Designing a nanobody against an SRPBCC domain-containing protein

The starting design is a 119-residue nanobody that rests all three of its binding loops, CDR1 to CDR3, against an SRPBCC domain-containing protein from Actinomycetes. Every structure here is modelled, and every effect on binding is computed from those models rather than measured.

Target: MPVISSTRDPEARSLTIVCEFAAPVERIWQLWEDPRQLEKWWCPEPFPATFETHDLTPGGTSSYYSTGPAGEFQRAWWATTAVDRPHRIEFDGGLADNDTKAPDPDGSMHGVVTFESVELGGRPATRLTAVTVFDSVPYLEKMLAMGHEEGSKMALNQIDGLLAEVLA

Starting nanobody: DVQLVESGGGLVQAGGSLRLSCAASGFTFSSSAIYWGRQAPGKGREWVSGINNNGGIIYYADSVKGRFTISRDNAKNTLYLQMNNLKPEDTALYYCARVILNPRAFTYWGQGTQVTVSS

In silico complex, binder last:
């Protein structure tokens, strides 16, 4: 399983997830940069994401929705604030109104994702650290109670399947 | 404040049947899609079945199609899973889940009800 740890910090209003992937940072970066690849893992099966826009540059925005087999539909958004390719992304994100696409007023999250080059068994690999900071303690508690941590780990753990497809 | 409480698990011989229930509180049950998931020992979690708010759209995993039937009673805030022709491979902790599609989060309820199918 690519996820090697997850840690909550209520005082910092944060969740930290650490992953290791047997692929170089440039390959893992493509999974975040290319919306057609990002869609394949961003949400756990069977709740696929569809990215309508994905501008991974400072000031860029992304718009997507998730669907489910029982007819579920939920819009969400990113607003990219900083990019240091291929090592670091910072973005805000949250839910959006399904009709208007307006950001959900209940709160948002700030994400910082880092991609470190490492070696595993003498081969290029990536250590990914995803830090999510929630707008408030009540919002953090709400999102964690709704399974945000588990859903995030399930999504990130799907990446190995995508890496294996390329090698096959 | 969201609570989902599963019941109806137990030990059953292969070929047998069980009916699981999930009592819901703390949210508007009649406006939500609800799912059954399961986790077998040493394996990842898998989604088994789901049902939308009024029962008009129903999902089954391929491994359970034709054997399991999901239903809901919105007046009683209760979700059901009828499991027929049970197999040893169905042995797992079964839990119901309210799924909220936010950036990536899903709601899981951690207790579950154990189903053990003997060969």

Residues are numbered sequentially along each chain, without an antibody numbering scheme. The binder's Tyr35 hydrogen-bonds to target Glu72 and the Ala70 backbone, while CDR2 covers target Pro69 and Ala70. Binder Tyr35, Trp47, Val99 and Leu101 gather around target Phe47, and CDR3 continues toward target Trp42, Tyr64 and a helical stretch around Met146. Each mutant is built on and compared with the template, the best design so far.

What does Phe106Tyr do in CDR3?

Prediction: The mutant roughly matches the template in silico and is not kept. With its added hydroxyl, the ring trades contact with target Gly151 for Met146 and Gly147, and binder Pro103 gains contact with target Tyr64 and Ala76, without a clear net benefit.

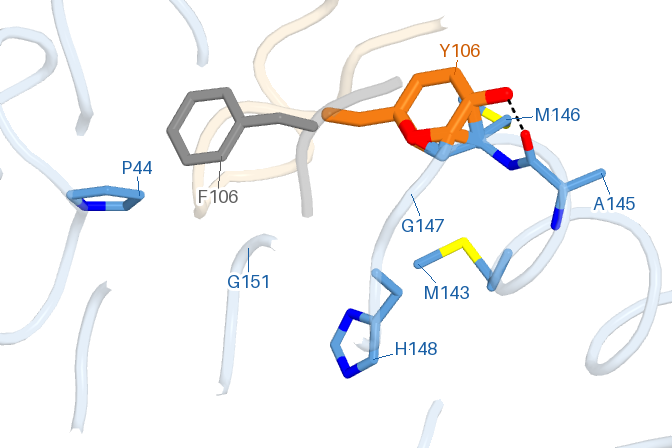
Phe106Tyr near target Met146, Gly147 and Gly151, with the old side chain gray, the new one orange and target residues blue. Throughout, dashed lines are the polar contacts of just the one model drawn; only those that persist from model to model count as bonds in the text.

How does Pro103Gln fare in the same loop?

Prediction: It comes out about level, and the template stays. Proline touches target Leu95 and Met109 while its backbone hydrogen-bonds to Trp42 and Tyr64. Glutamine touches target Gly94 and Leu95 and lacks those bonds; the contacts do not explain why this costs so little.

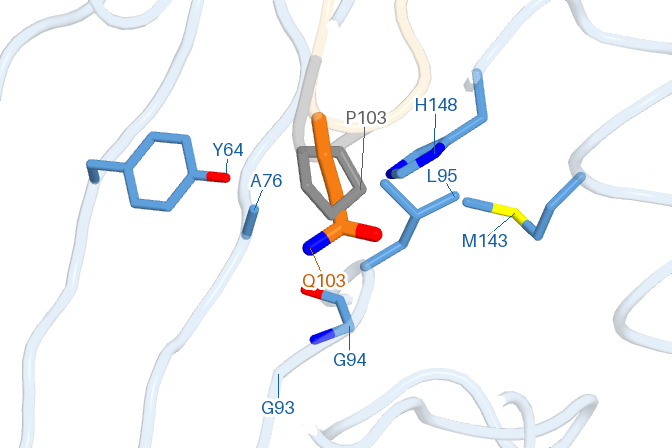
Pro103Gln beside target Tyr64, Gly94 and Leu95.

What happens when Pro103Ile, Arg104His and Phe106Tyr are combined?

Prediction: This mutant outperforms the template in silico and replaces it. Ile103 keeps proline's backbone hydrogen bonds and adds contact with target Gly94 and His148. His104 retains arginine's partners, target Trp42 and Ser152, adds Gly151 and Ala155, and hydrogen-bonds to the Trp42 backbone. Tyr106 moves from target Gly151 to Gly147 and Glu150. The loop seems to fit more closely, though no single substitution can take the credit.

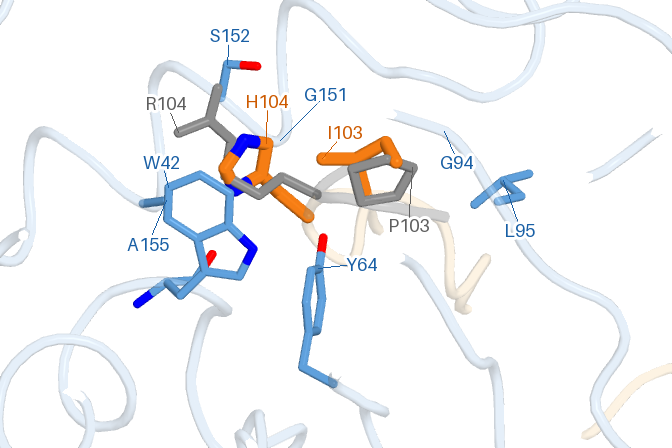
Pro103Ile and Arg104His among target Trp42, Tyr64, Gly94 and Ser152.

What follows from Ile51Met in CDR2 with Asn102Tyr and His104Gln in CDR3?

Prediction: In silico, the combination underperforms by a wide margin. In the template, Ile51 only grazes target Ala70, while Asn102 and His104 hydrogen-bond to the target backbone at Met146 and Trp42, respectively. The mutant cannot be placed reliably, so the cause remains open.

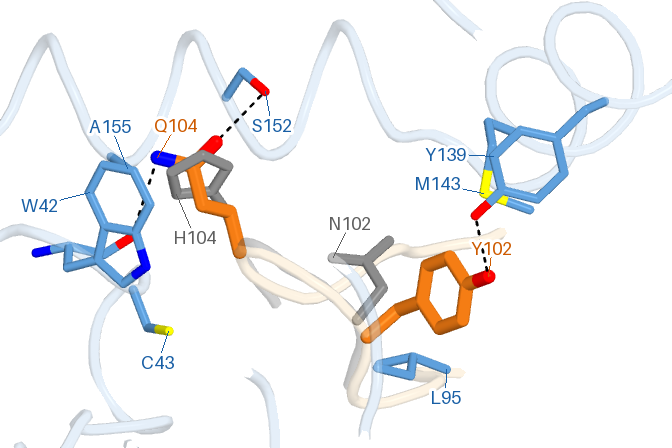
His104Gln and Asn102Tyr with target Trp42, Leu95 and Met143.

How does His104Phe do by itself?

Prediction: It underperforms severely in silico, and its position on the target is uncertain. Phenylalanine is larger than histidine and has no ring nitrogen to bond with the target's Trp42 backbone, so both size and polarity may matter.

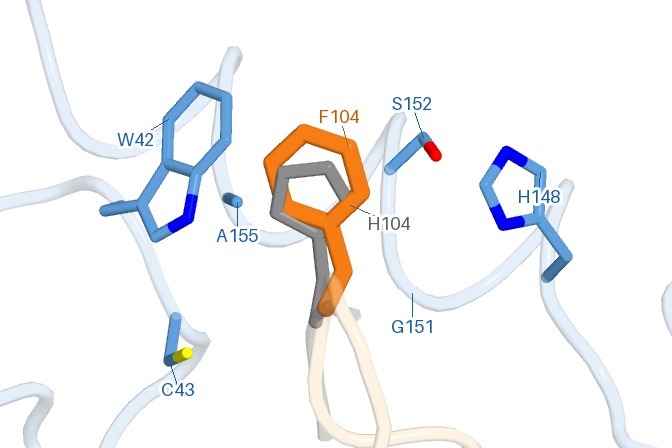
His104Phe near target Trp42, Ser152 and Ala155.

And what of the smaller, polar His104Thr?

Prediction: This mutant underperforms in silico. Threonine still touches target Trp42 but loses the hydrogen bond and the helix contacts at Gly151, Ser152 and Ala155. It is probably too short to span the site as histidine does.

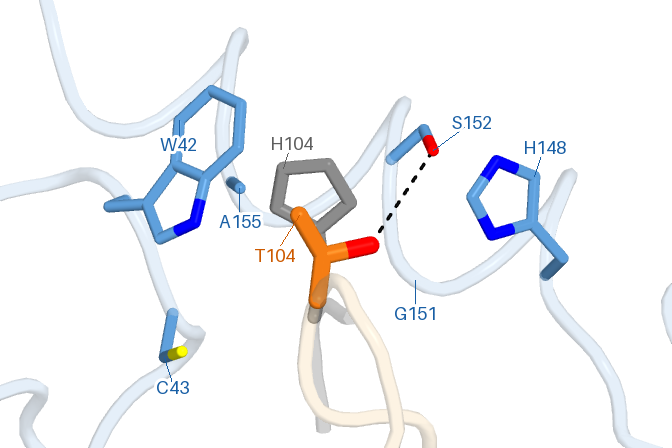
His104Thr near target Trp42, Gly151 and Ala155.

What is the effect of Thr107Val, late in CDR3?

Prediction: Valine outperforms threonine in silico and is carried forward. Threonine has no steady partner, whereas valine meets target Phe47 and Met154. Exchanging a hydroxyl for a methyl preserves the shape and plausibly suits these nonpolar neighbours.

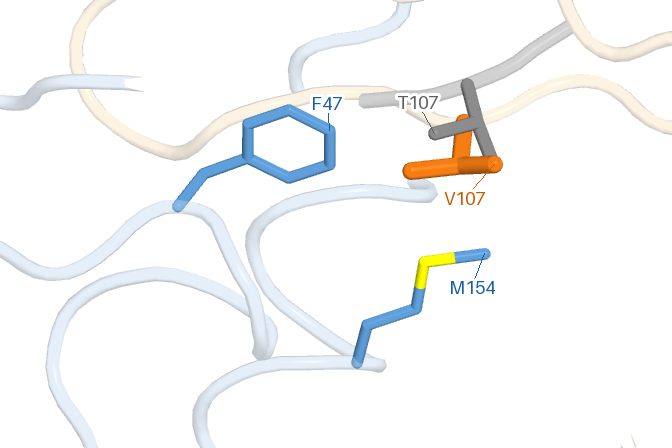
Thr107Val with target Phe47 and Met154.

How does Ser32Tyr fare in CDR1?

Prediction: The result is essentially a tie, so serine stays. Neither side chain makes lasting contact with the target, which suggests that the added ring has nothing to engage.

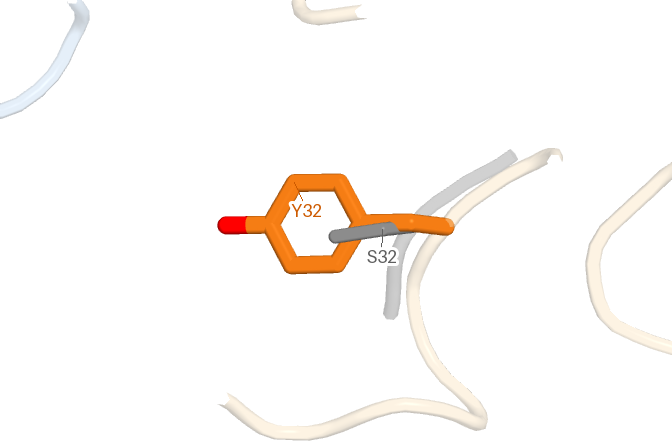
Ser32Tyr, with no target residue close enough to draw.

What does Ile100Phe do in CDR3?

Prediction: The mutant underperforms the template in silico. Both side chains lie against target Met146, so the ring gains no partner, and binder Ile57 loses contact with target Gly71. The extra bulk may shift how the nanobody sits.

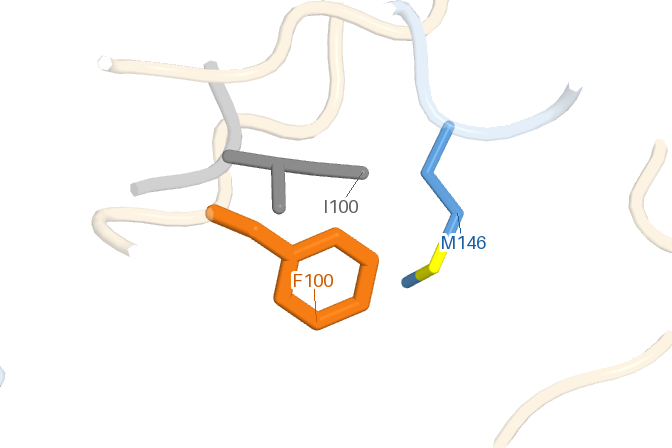
Ile100Phe beside target Met146.

What happens with Tyr35Val in CDR1?

Prediction: It underperforms heavily in silico, leaving no dependable model of the complex. Tyrosine lies against target Phe47 and Pro69 and hydrogen-bonds to Glu72 and the Ala70 backbone. Valine has neither the reach nor the hydroxyl, which likely explains the loss.

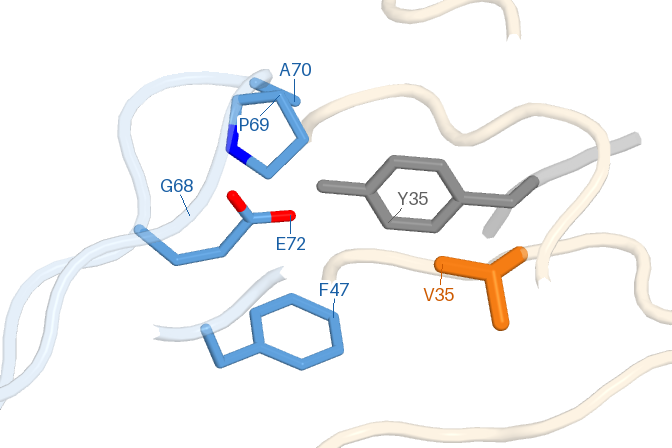
Tyr35Val with target Phe47, Pro69, Ala70 and Glu72.

How does the interface respond to Gly50Arg in CDR2?

Prediction: Arginine greatly underperforms glycine in silico. Where glycine just brushes target Ala70, arginine presses against it and forms a salt bridge with Glu72. However, binder Ala33 loses target Glu72, and binder Tyr35 loses target Pro69 and its bond to Ala70. The new charge pair appears to displace more valuable contacts.

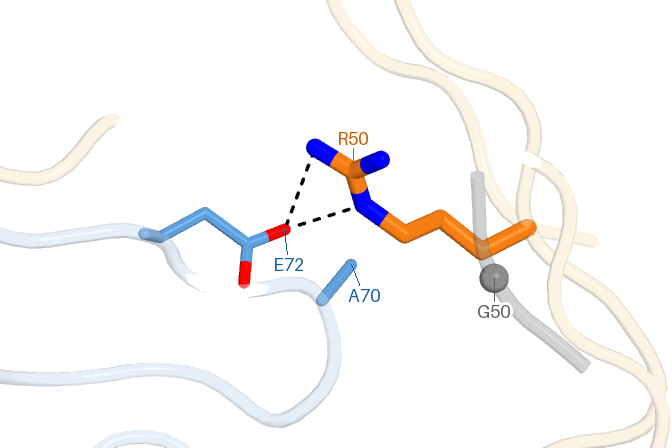
Gly50Arg beside target Ala70 and Glu72.

What do Gly50Tyr, Ile103Tyr and His104Leu do together?

Prediction: The trio underperforms sharply in silico and yields no trustworthy placement. It puts large rings where glycine skims target Ala70 and where isoleucine meets Gly94 and Met109, and it removes histidine's means of bonding to target Trp42. Any of these could contribute.

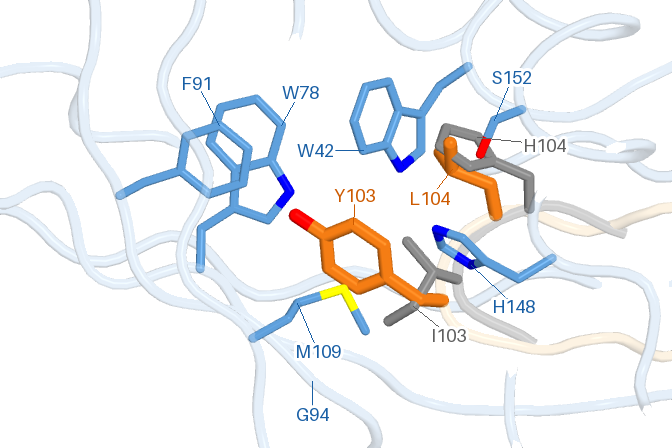
Ile103Tyr and His104Leu among target Trp42, Gly94, Met109 and His148.

What comes of Tyr59Trp in CDR2?

Prediction: The mutant outperforms in silico and becomes the template. Both rings rest on target Pro69. The broader indole may cover the proline better, although the unchanged partner does not establish this.

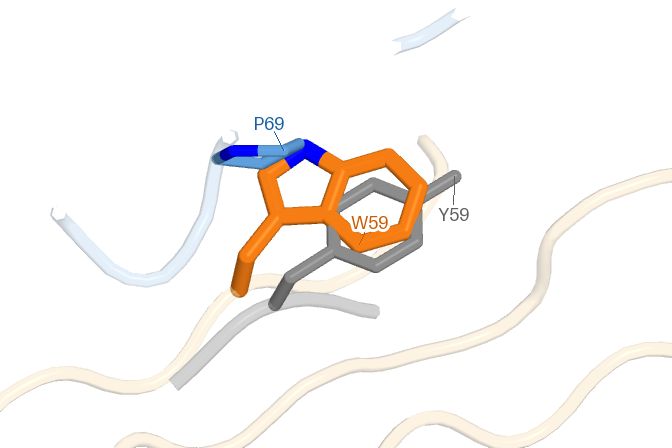
Tyr59Trp beside target Pro69.

How do Tyr35Trp, His104Leu and Val107Gly fare as a set?

Prediction: They underperform by a large margin in silico, with no reliable arrangement on the target. The set removes the groups that hydrogen-bond to target Ala70, Glu72 and the Trp42 backbone, along with valine's now faint contact with Met154. Their separate costs are unknown.

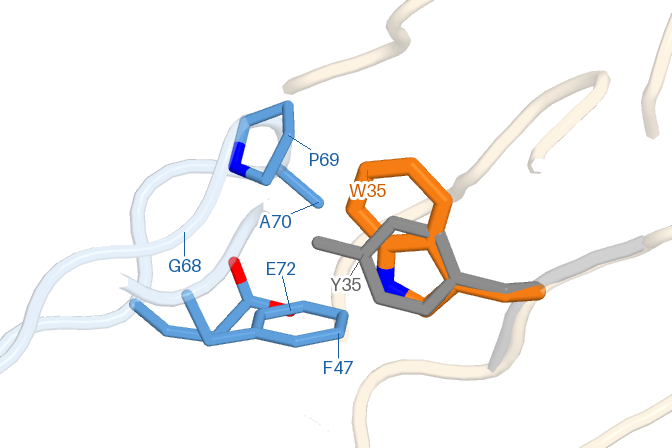
Tyr35Trp laid onto the earlier design's pose, near target Phe47, Ala70 and Glu72.

What does Leu101Val do in CDR3?

Prediction: Though only one carbon smaller, valine drastically underperforms in silico. It keeps target Ser66, Glu72 and Gln74 but loses Phe47, Thr67 and Phe73. Leucine's length seems necessary to reach across these strands and the neighbouring loop.

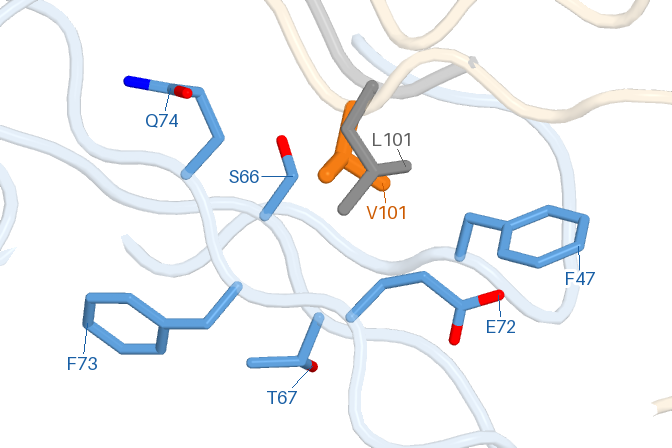
Leu101Val among target Phe47, Ser66, Thr67 and Phe73.

What is the effect of Ile34Met in CDR1?

Prediction: This substitution outperforms the template in silico and is kept. Neither residue steadily touches the target, so the effect is presumably indirect. Binder Arg98 takes over from Asn102 in bonding to the target's Met146 backbone, and binder Asn102 and Ala105 gain target Leu95 and Phe47, respectively. Contacts with target Gln74 and Glu150 are lost.

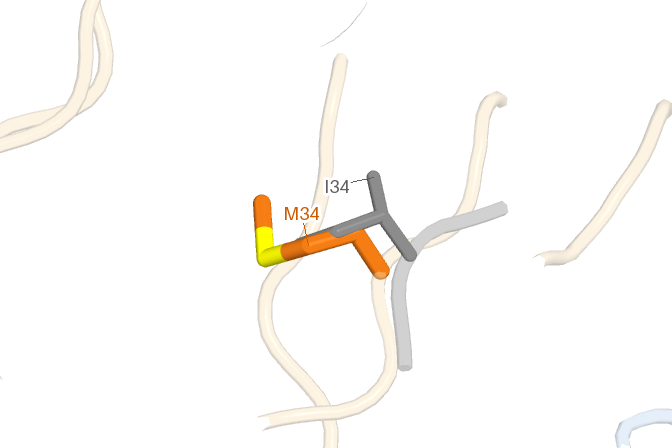
Ile34Met, with no target residue near enough to draw.

How does Ile103Tyr do alone?

Prediction: Tyrosine underperforms isoleucine in silico. The backbone bonds to target Trp42 and Tyr64 survive, but the side chain exchanges Gly94 and His148 for Trp42 and Gly93. Binder Arg98 also loses its bond to target Met146, suggesting that the ring unsettles the loop.

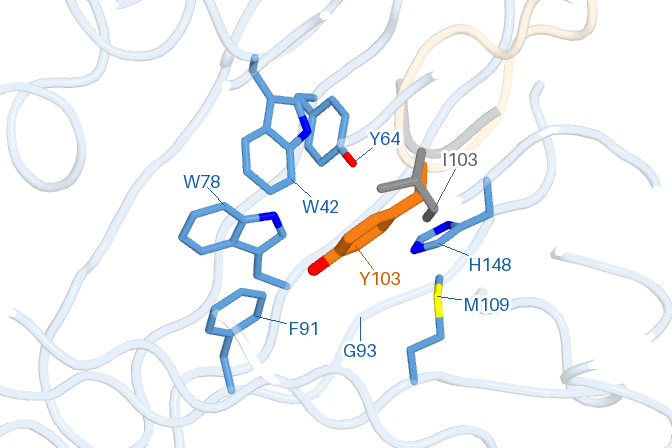
Ile103Tyr among target Trp42, Tyr64, Gly93 and Met109.

What results from Ile103Pro, His104Asn and Tyr106Phe together?

Prediction: In silico, this mutant underperforms the template. Pro103 loses target His148 and the bond to Trp42. Asn104 still bonds to the target's Trp42 backbone but gives up the helix contacts, and Phe106 lacks tyrosine's bond to target His148. Gains elsewhere apparently fail to compensate, and the blame cannot be divided.

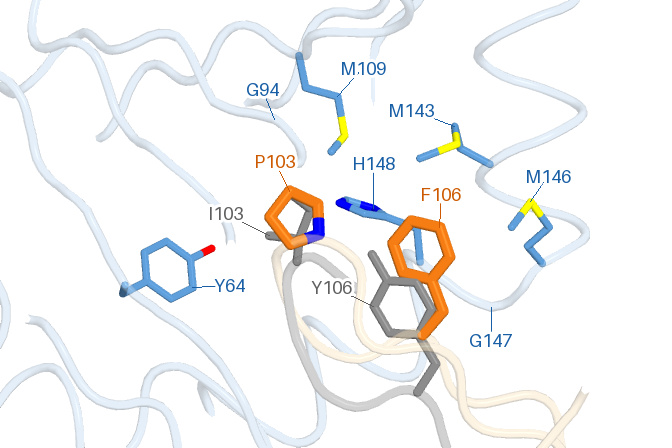
Ile103Pro and Tyr106Phe near target Tyr64, Met109, Met146 and His148.

The best design overall carries Ile34Met, Tyr59Trp, Pro103Ile, Arg104His, Phe106Tyr and Thr107Val. It far outperforms the starting nanobody in silico, and its interface is modelled with confidence.

Final nanobody: DVQLVESGGGLVQAGGSLRLSCAASGFTFSSSAMYWGRQAPGKGREWVSGINNNGGIIWYADSVKGRFTISRDNAKNTLYLQMNNLKPEDTALYYCARVILNIHAYVYWGQGTQVTVSS

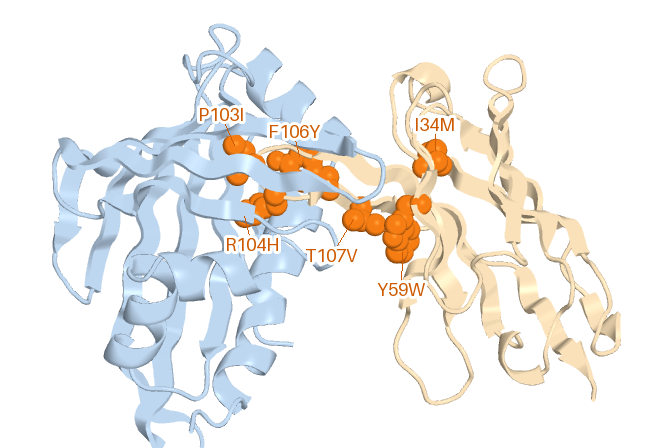
The final complex, with the target pale blue, the binder pale orange and side chains that differ from the start as orange spheres.

Around the target's Phe47 and its Ser66 to Phe73 stretch, the predictions favor a binder with tyrosine at 35 for its ring and hydrogen bonds, leucine at 101 for its nonpolar reach, and tryptophan at 59 over target Pro69. In CDR3 they favor Ile103, whose backbone bonds to target Trp42 and Tyr64, together with His104, which links target Trp42 to the nearby helix, and Tyr106, which bonds to target His148. Binder Val107 and Met34 also help, though neither holds a steady target contact in the final model.

The predictions argue against shortening binder positions 35 or 101, placing aromatic rings at 100 or 103, or replacing His104 with a side chain that gives up its hydrogen bond or its reach. They also favor leaving Gly50 small, since even a new salt bridge there comes at the expense of the contacts around Tyr35.